# Fitting a minibinder to a DJ-1/PfpI family protein

A tyrosine on a helix, with charged neighbours and loops nearby, marks the binding site on this target, a DJ-1/PfpI family protein from Bacillota. All structures and outcomes here are computed predictions, plausible but untested.

Target sequence: MRKVLIFIADGTEEVEVITVVDYLRRAEIQVDLVSVMDKKEVIGAHDIKIIADKLISEVEGENYDAVYSPGGLPGAYHIRDNKKAISIIQEMAKEEKIVSALCAAPIVLDEAGLLESKNFTCYPGFEGNIKTGNHKTDITVKDGKVITGRGPAIAASLAFELIEELLGIDKRKEIENDTLFTMLMAEK

Starting binder, 65 residues: SLSDRDRRFREERDEALRHLRELLEVVLQALQKALDNGDEGSIQDARPLIRLFMRHARRVIRRFG

This is the structural model for those sequences.
Amino acid sequence: MRKVLIFIADGTEEVEVITVVDYLRRAEIQVDLVSVMDKKEVIGAHDIKIIADKLISEVEGENYDAVYSPGGLPGAYHIRDNKKAISIIQEMAKEEKIVSALCAAPIVLDEAGLLESKNFTCYPGFEGNIKTGNHKTDITVKDGKVITGRGPAIAASLAFELIEELLGIDKRKEIENDTLFTMLMAEK
Amino acid sequence: SLSDRDRRFREERDEALRHLRELLEVVLQALQKALDNGDEGSIQDARPLIRLFMRHARRVIRRFG
Repeated sequence: MRKVLIFIADGTEEVEVITVVDYLRRAEIQVDLVSVMDKKEVIGAHDIKIIADKLISEVEGENYDAVYSPGGLPGAYHIRDNKKAISIIQEMAKEEKIVSALCAAPIVLDEAGLLESKNFTCYPGFEGNIKTGNHKTDITVKDGKVITGRGPAIAASLAFELIEELLGIDKRKEIENDTLFTMLMAEK
Repeated sequence: SLSDRDRRFREERDEALRHLRELLEVVLQALQKALDNGDEGSIQDARPLIRLFMRHARRVIRRFG
């Protein structure tokens, strides 16, 4: 069974956490919500309380197939500033596992040194803080095992990219249909 | 202890101010692009960053001001 680590923090963008974990779990992927704040209860950027499954002190990257950093501020700063979070991301990248980030959170991948010579995207404006890599304006960008996306409305698309990479295109299509994403995209 | 609570409060405040300054630099870069380019896309990109900064700044002031 595939397993994904999702970092959360005070000031994390709630929709970028909840959409992704909800869709991954629909695909029967195990997900741990992991707090970097030394407490399991975090307060998101829009004042929604989220209870993490684990503290970062309780996890190691070897137990996961992918890691995802959601955006939101100061959430993305808290993740970037956590030395163990960066170490886990680096370790997982060395093992050719999926590393991903949405919105402002590509600064986390930049801190880990994983955007050098990589195509990436981020929330409009945050490319000014990312001095390496090739900034793209696509809603999601996949370059090898690095997957990035632009912002809150893109959380569903990022989840589908993760599902495809972990379980293949047929599972992605199944979940796109189950969540009515296919119907939504057919609307003009 | 009270001295431990005071220390943690100051550390959290200093961290929050550091993060707010970083966000301000993102906003200032977006504003500079809008001034240099003058195009509608650059202006539209700056607006949500300004709102994000204002929301974050007000929270920091309320919590630590």

The binder meets the target with two helices. Each variant is made from, and compared with, the best design so far, called the incumbent.

## Val26 to Ala, Lys33 to Tyr, Asp45 to Asn, Arg59 to Glu

Does binding rise after these replacements?

Result: No, predicted binding falls sharply, and no reliable complex emerges. The replacements remove salt bridges to target Glu127 and Asp47 and shrink the side chain against target Phe126. Any of these could contribute.

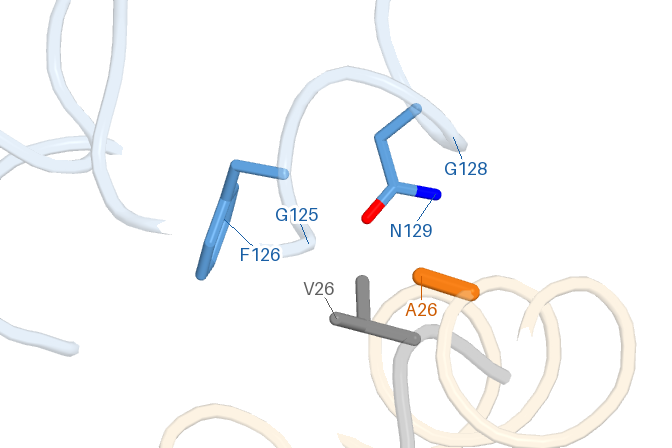
Val26 to Ala near target Phe126 and Asn129, with the old side chain gray, the new one orange and target residues blue. Each close-up shows one of several predicted models, with close polar atoms joined by dashes; a bond that most other predictions lack is treated as absent in the text.

## Glu15 to His

Does this variant improve on the incumbent?

Result: No, predicted binding declines. Histidine removes a negative charge near target Asp81 but finds no lasting partner. Binder Arg18 now pairs with that aspartate while approaching the target's positive Arg80. These mixed changes leave the decline unexplained.

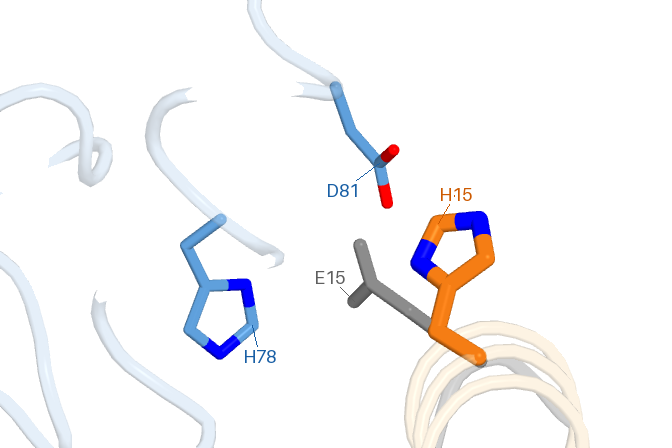
Glu15 to His near target His78 and Asp81.

## Pro48 to Asn

Which way, if any, does binding move?

Result: Upward: predicted binding improves, and Asn48 is kept. Proline rests against target Tyr123, whereas asparagine only grazes it. The benefit may lie within the binder's second helix, since proline lacks a backbone hydrogen-bond donor.

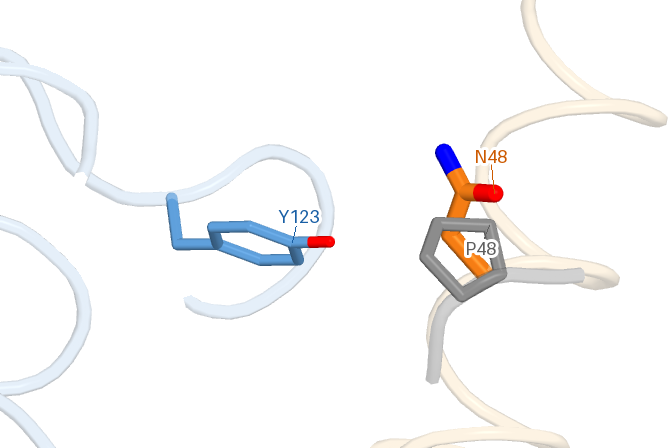
Pro48 to Asn beside target Tyr123.

## Asn37 to Lys

Does this variant bind more tightly or more loosely?

Result: Neither; it is predicted to bind about as well, and the incumbent stays. Neither side chain at this first-helix position steadily engages the target.

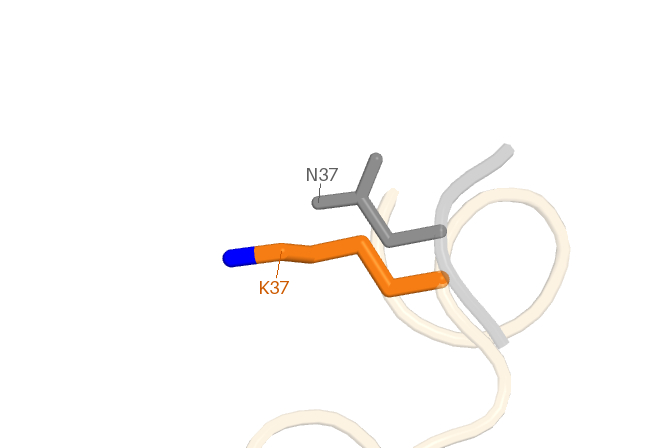
Asn37 to Lys, with no target residue close enough to draw.

## His19 to Thr, Asn48 to Val, Leu49 to Trp, His56 to Ile

Do these replacements damage binding?

Result: They do; predicted binding suffers greatly. Tryptophan reaches further, to target Leu73 and the Pro124 backbone, but threonine loses histidine's hydrogen bond to target Asp81, and position 56 shifts from target Pro74 to Leu73. New packing does not guarantee a better fit.

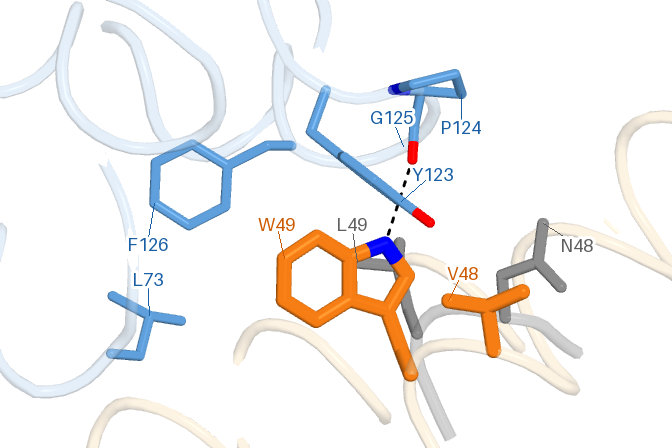
Leu49 to Trp and Asn48 to Val near target Leu73, Tyr123 and Phe126.

## Leu52 to Gln

Does this variant outperform the incumbent?

Result: No, they are predicted to perform alike, so leucine stays. Glutamine exchanges hydrophobic contact with target Leu73 and Phe126 for packing and a hydrogen bond with target Tyr123, apparently an even trade.

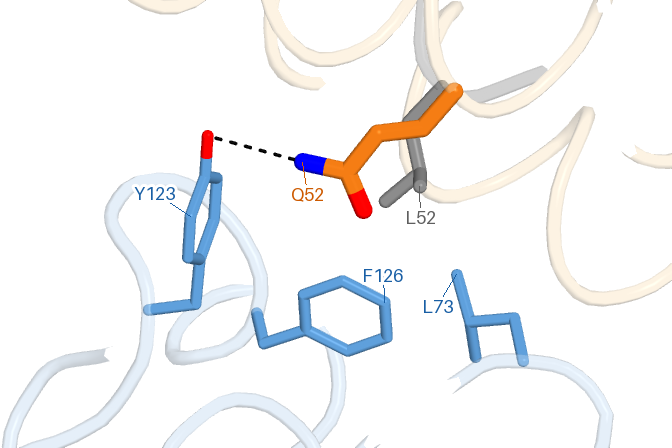
Leu52 to Gln among target Leu73, Tyr123 and Phe126.

## Glu15 to Thr, Leu23 to Phe, Arg59 to Lys, Arg63 to Lys

Does binding rise with this combination?

Result: Yes, predicted binding rises, and all four carry forward. Threonine removes the like charge near target Asp81, and phenylalanine adds packing against target Tyr77. Lys59 preserves the salt bridge to target Asp47 and adds a hydrogen bond to the target's Ala45 backbone, while Lys63 has no steady partner. No single replacement can take the credit.

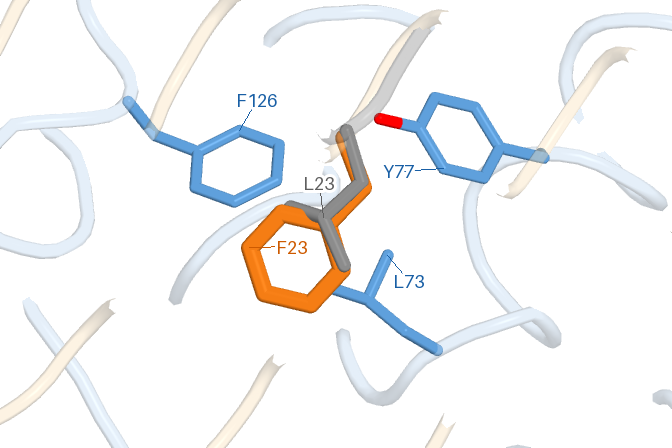
Leu23 to Phe among target Leu73, Tyr77 and Phe126.

## Phe23 to Ile, Gln29 to Leu, Asp45 to Gly, Leu52 to Phe

Is binding improved over the incumbent?

Result: No, predicted binding is on a par, and nothing is kept. Isoleucine loses contact with target Phe126, and leucine cannot hydrogen-bond to target Gly128. New links from binder Arg18 to target Asp81 and binder Asn48 to target Tyr123 may compensate.

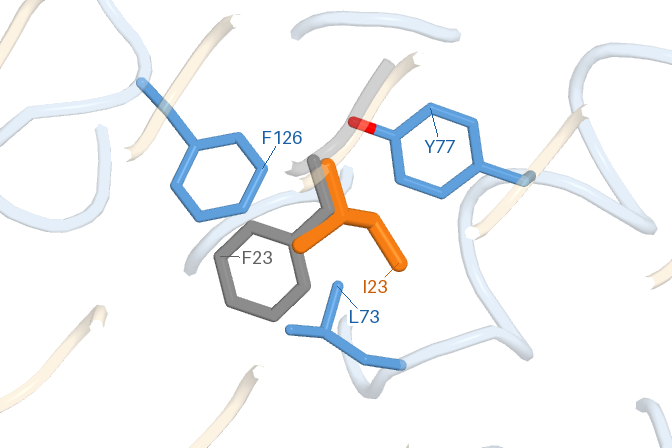
Phe23 to Ile among target Leu73, Tyr77 and Phe126.

## His19 to Arg, Val26 to Lys, Gln29 to Glu, Leu52 to Gln

What is the direction of any change in binding?

Result: Steeply downward in the prediction, with no dependable placement of the binder. Lysine puts a charge where valine meets target Phe126, and arginine may fit poorly in histidine's place against target Tyr77 and His78.

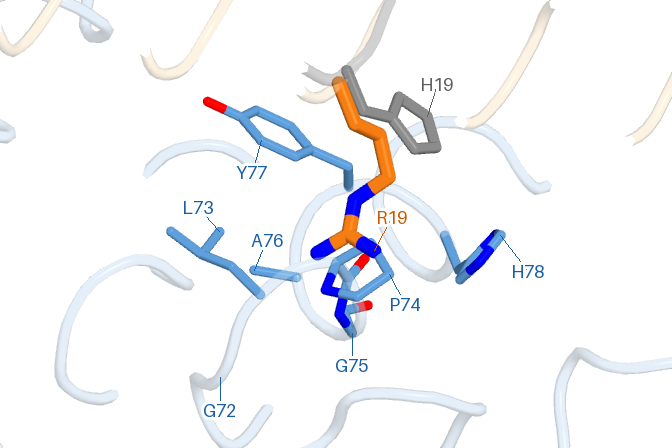
His19 to Arg, laid onto the incumbent's pose, near target Pro74, Tyr77 and His78.

## Leu52 to Gln, alongside binder Phe23

Is binding tighter or looser in this setting?

Result: Neither; modelled binding is about the same, and leucine again stays. Both side chains lie against target Tyr123. Glutamine adds a hydrogen bond to it, which perhaps only repays the cost of shedding water.

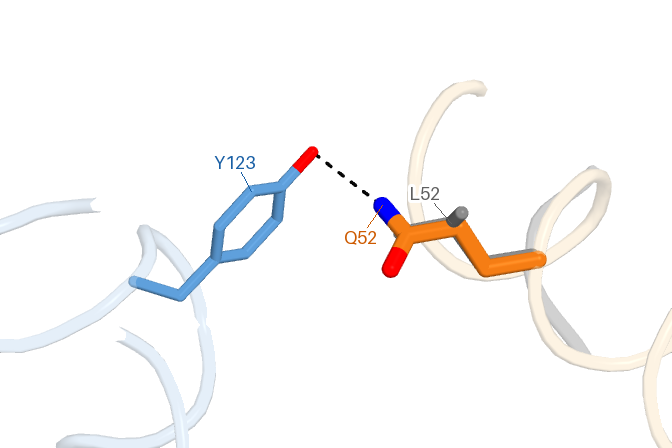
Leu52 to Gln beside target Tyr123.

## Glu22 to Thr, Val26 to Ala, Leu49 to Phe, Leu52 to Val

Does this combination harm binding?

Result: It does; predicted binding suffers. Salt bridges from binder Glu22 to target Arg80 and binder Lys59 to target Asp47 disappear. Position 26 also loses target Phe126, and position 49 loses target Tyr123, so the cost may be shared.

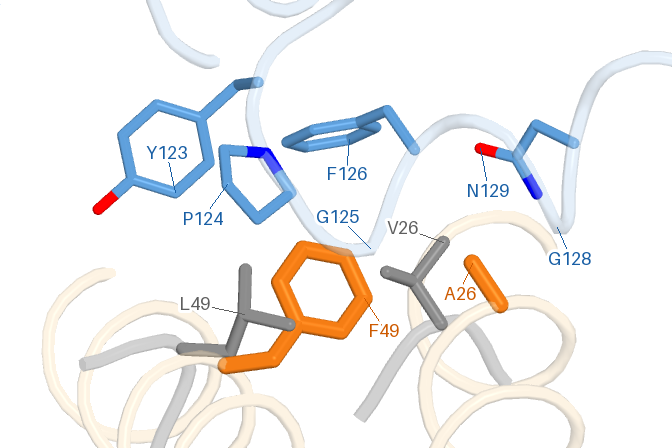
Leu49 to Phe and Val26 to Ala near target Tyr123, Phe126 and Gly128.

## Val26 to Phe

Does this variant outperform the incumbent?

Result: No, it is predicted to underperform by a wide margin. Both residues touch target Phe126 and Asn129, so the partners alone do not explain it. The ring is probably too bulky for a space that suits valine.

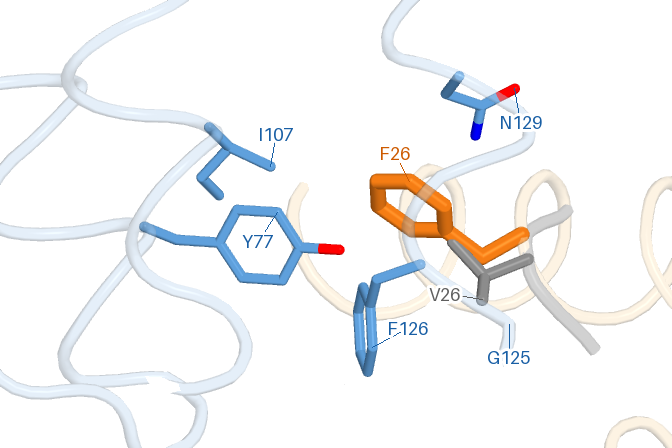
Val26 to Phe near target Tyr77, Phe126 and Asn129.

## Glu22 to Ala, Leu49 to Tyr, Leu52 to Ile, His56 to Arg

Does binding rise in this variant?

Result: No, predicted binding drops steeply, leaving the bound arrangement uncertain. Alanine cannot pair with target Arg80, and larger residues at 49 and 56 may crowd the target loops around Phe126 and Pro74.

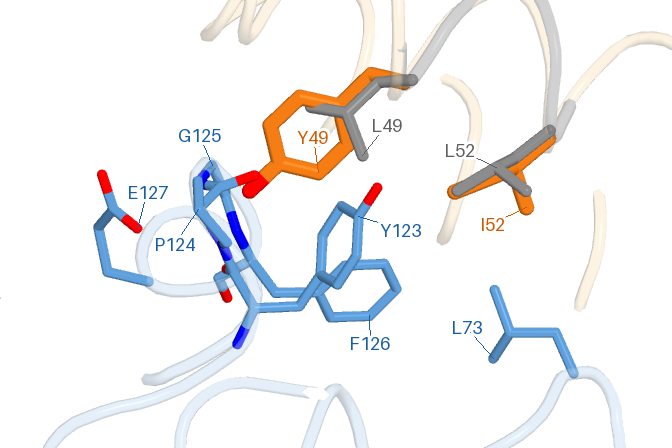
Leu49 to Tyr and Leu52 to Ile, laid onto the incumbent's pose, near target Leu73, Tyr123 and Phe126.

## Phe23 to Tyr

Does this replacement improve binding?

Result: No, predicted binding declines. The ring still meets target Leu73 and Phe126 but stops packing against target Tyr77, although the backbone hydrogen bond survives. The added hydroxyl may suit these hydrophobic surroundings poorly.

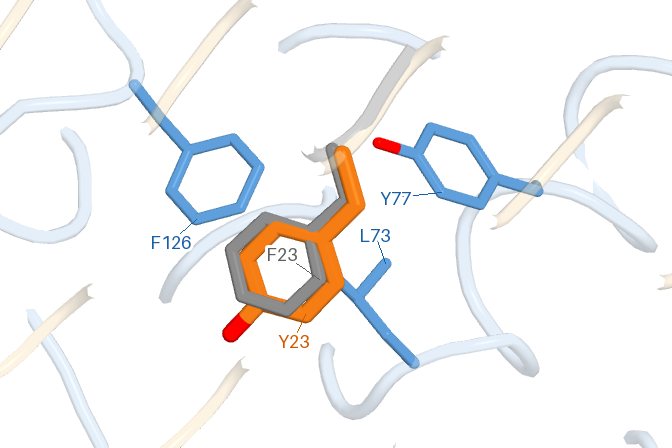
Phe23 to Tyr among target Leu73, Tyr77 and Phe126.

## Glu22 to Arg, Phe23 to Tyr, Leu49 to Arg, Leu52 to Ala

Which way, if any, does binding shift?

Result: Downward: predicted binding deteriorates greatly, and no convincing complex forms. Arg22 may repel target Arg80, glutamate's former partner, while Arg49 brings charge to a hydrophobic contact with target Tyr123 and Phe126.

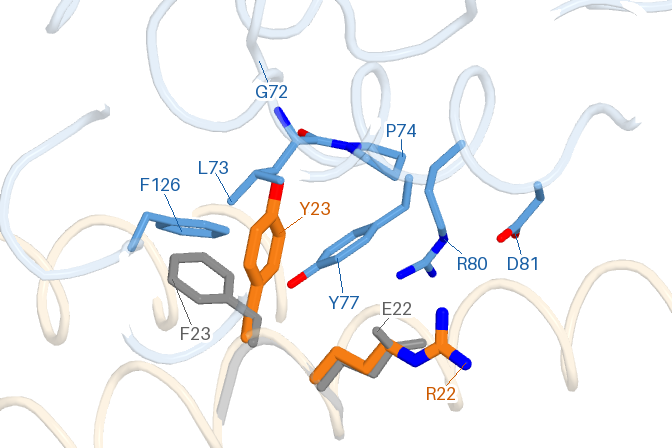
Glu22 to Arg and Phe23 to Tyr, laid onto the incumbent's pose, near target Tyr77, Arg80 and Phe126.

## Arg8 to Lys, Phe23 to Leu, Gln29 to Arg, Leu52 to Gln

Does this variant hold the target more tightly or more loosely?

Result: More tightly, as modelled, and it becomes the incumbent. Lys8 gains a salt bridge to target Asp38, and Arg29 hydrogen-bonds to target Asn129 in place of Gly128. Leu23 retains only target Leu73, while Gln52 touches that residue and hydrogen-bonds to target Tyr123. Since Gln52 alone is neutral in earlier settings, the gain probably involves the other replacements.

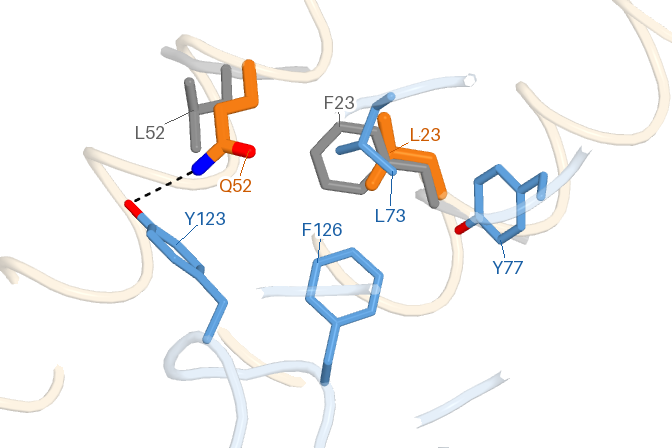
Phe23 to Leu and Leu52 to Gln among target Leu73, Tyr77, Tyr123 and Phe126.

## Arg55 to Ile

Does this replacement damage binding?

Result: It doesn't; predicted binding is stable, and the incumbent stays. Isoleucine gives up arginine's contact with target His46, suggesting that this loop contact contributes little.

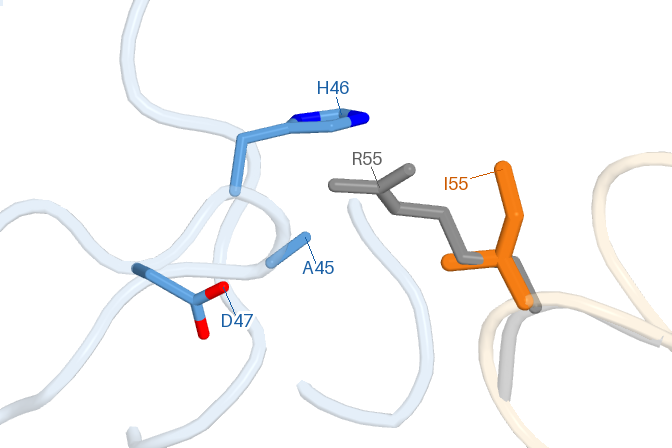
Arg55 to Ile near target Ala45, His46 and Asp47.

## Lys8 to Arg, Glu22 to Phe, Arg29 to Lys, Lys59 to Glu

Does this combination outperform the incumbent?

Result: No, it is predicted to underperform. Salt bridges to target Asp38, Arg80 and Asp47 vanish. Phenylalanine lies against target Tyr77 and Arg80, but packing apparently cannot make up for the lost charge pairs.

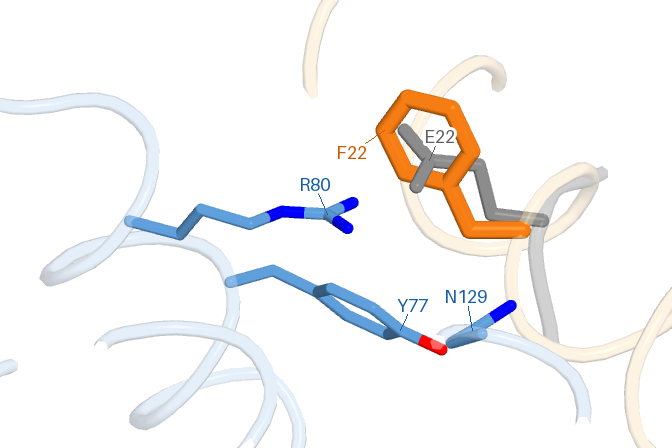
Glu22 to Phe near target Tyr77, Arg80 and Asn129.

## What does this target want from a binder?

The best design overall: SLSDRDRKFREERDTALRHLRELLEVVLRALQKALDNGDEGSIQDARNLIRQFMRHARKVIRKFG

It carries Arg8 to Lys, Glu15 to Thr, Gln29 to Arg, Pro48 to Asn, Leu52 to Gln, Arg59 to Lys and Arg63 to Lys. Its interface is confidently modelled, and it is predicted to bind far better than the start.

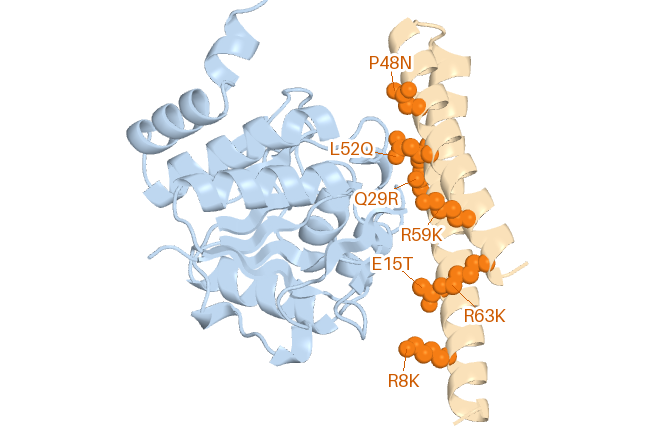
The final complex, with the target pale blue, the binder pale orange and side chains that differ from the start as orange spheres.

The predictions favor a hydrophobic centre against target Leu73, Tyr123 and Phe126, supplied by binder Leu or Phe at 23, compact Val at 26 and Leu at 49. Position 52 accepts Leu or Gln, and Asn is preferred to Pro at 48.

Around that centre they favor matched polar partners: binder His19 with target Asp81, binder Glu22 with target Arg80, and binder Lys59 with target Asp47. Binder His19 and Glu22 also lie against the target's helical tyrosine, Tyr77, and binder His56 covers target Pro74. Binder Lys8 and Arg29 may help by reaching target Asp38 and Asn129. These assignments are tentative, because those positions change only in groups.

The clearest things to avoid are a bulky ring at binder position 26 and tyrosine at 23. Grouped replacements also argue against shrinking or charging 26, enlarging 49, and removing or reversing the charges at 22 and 59.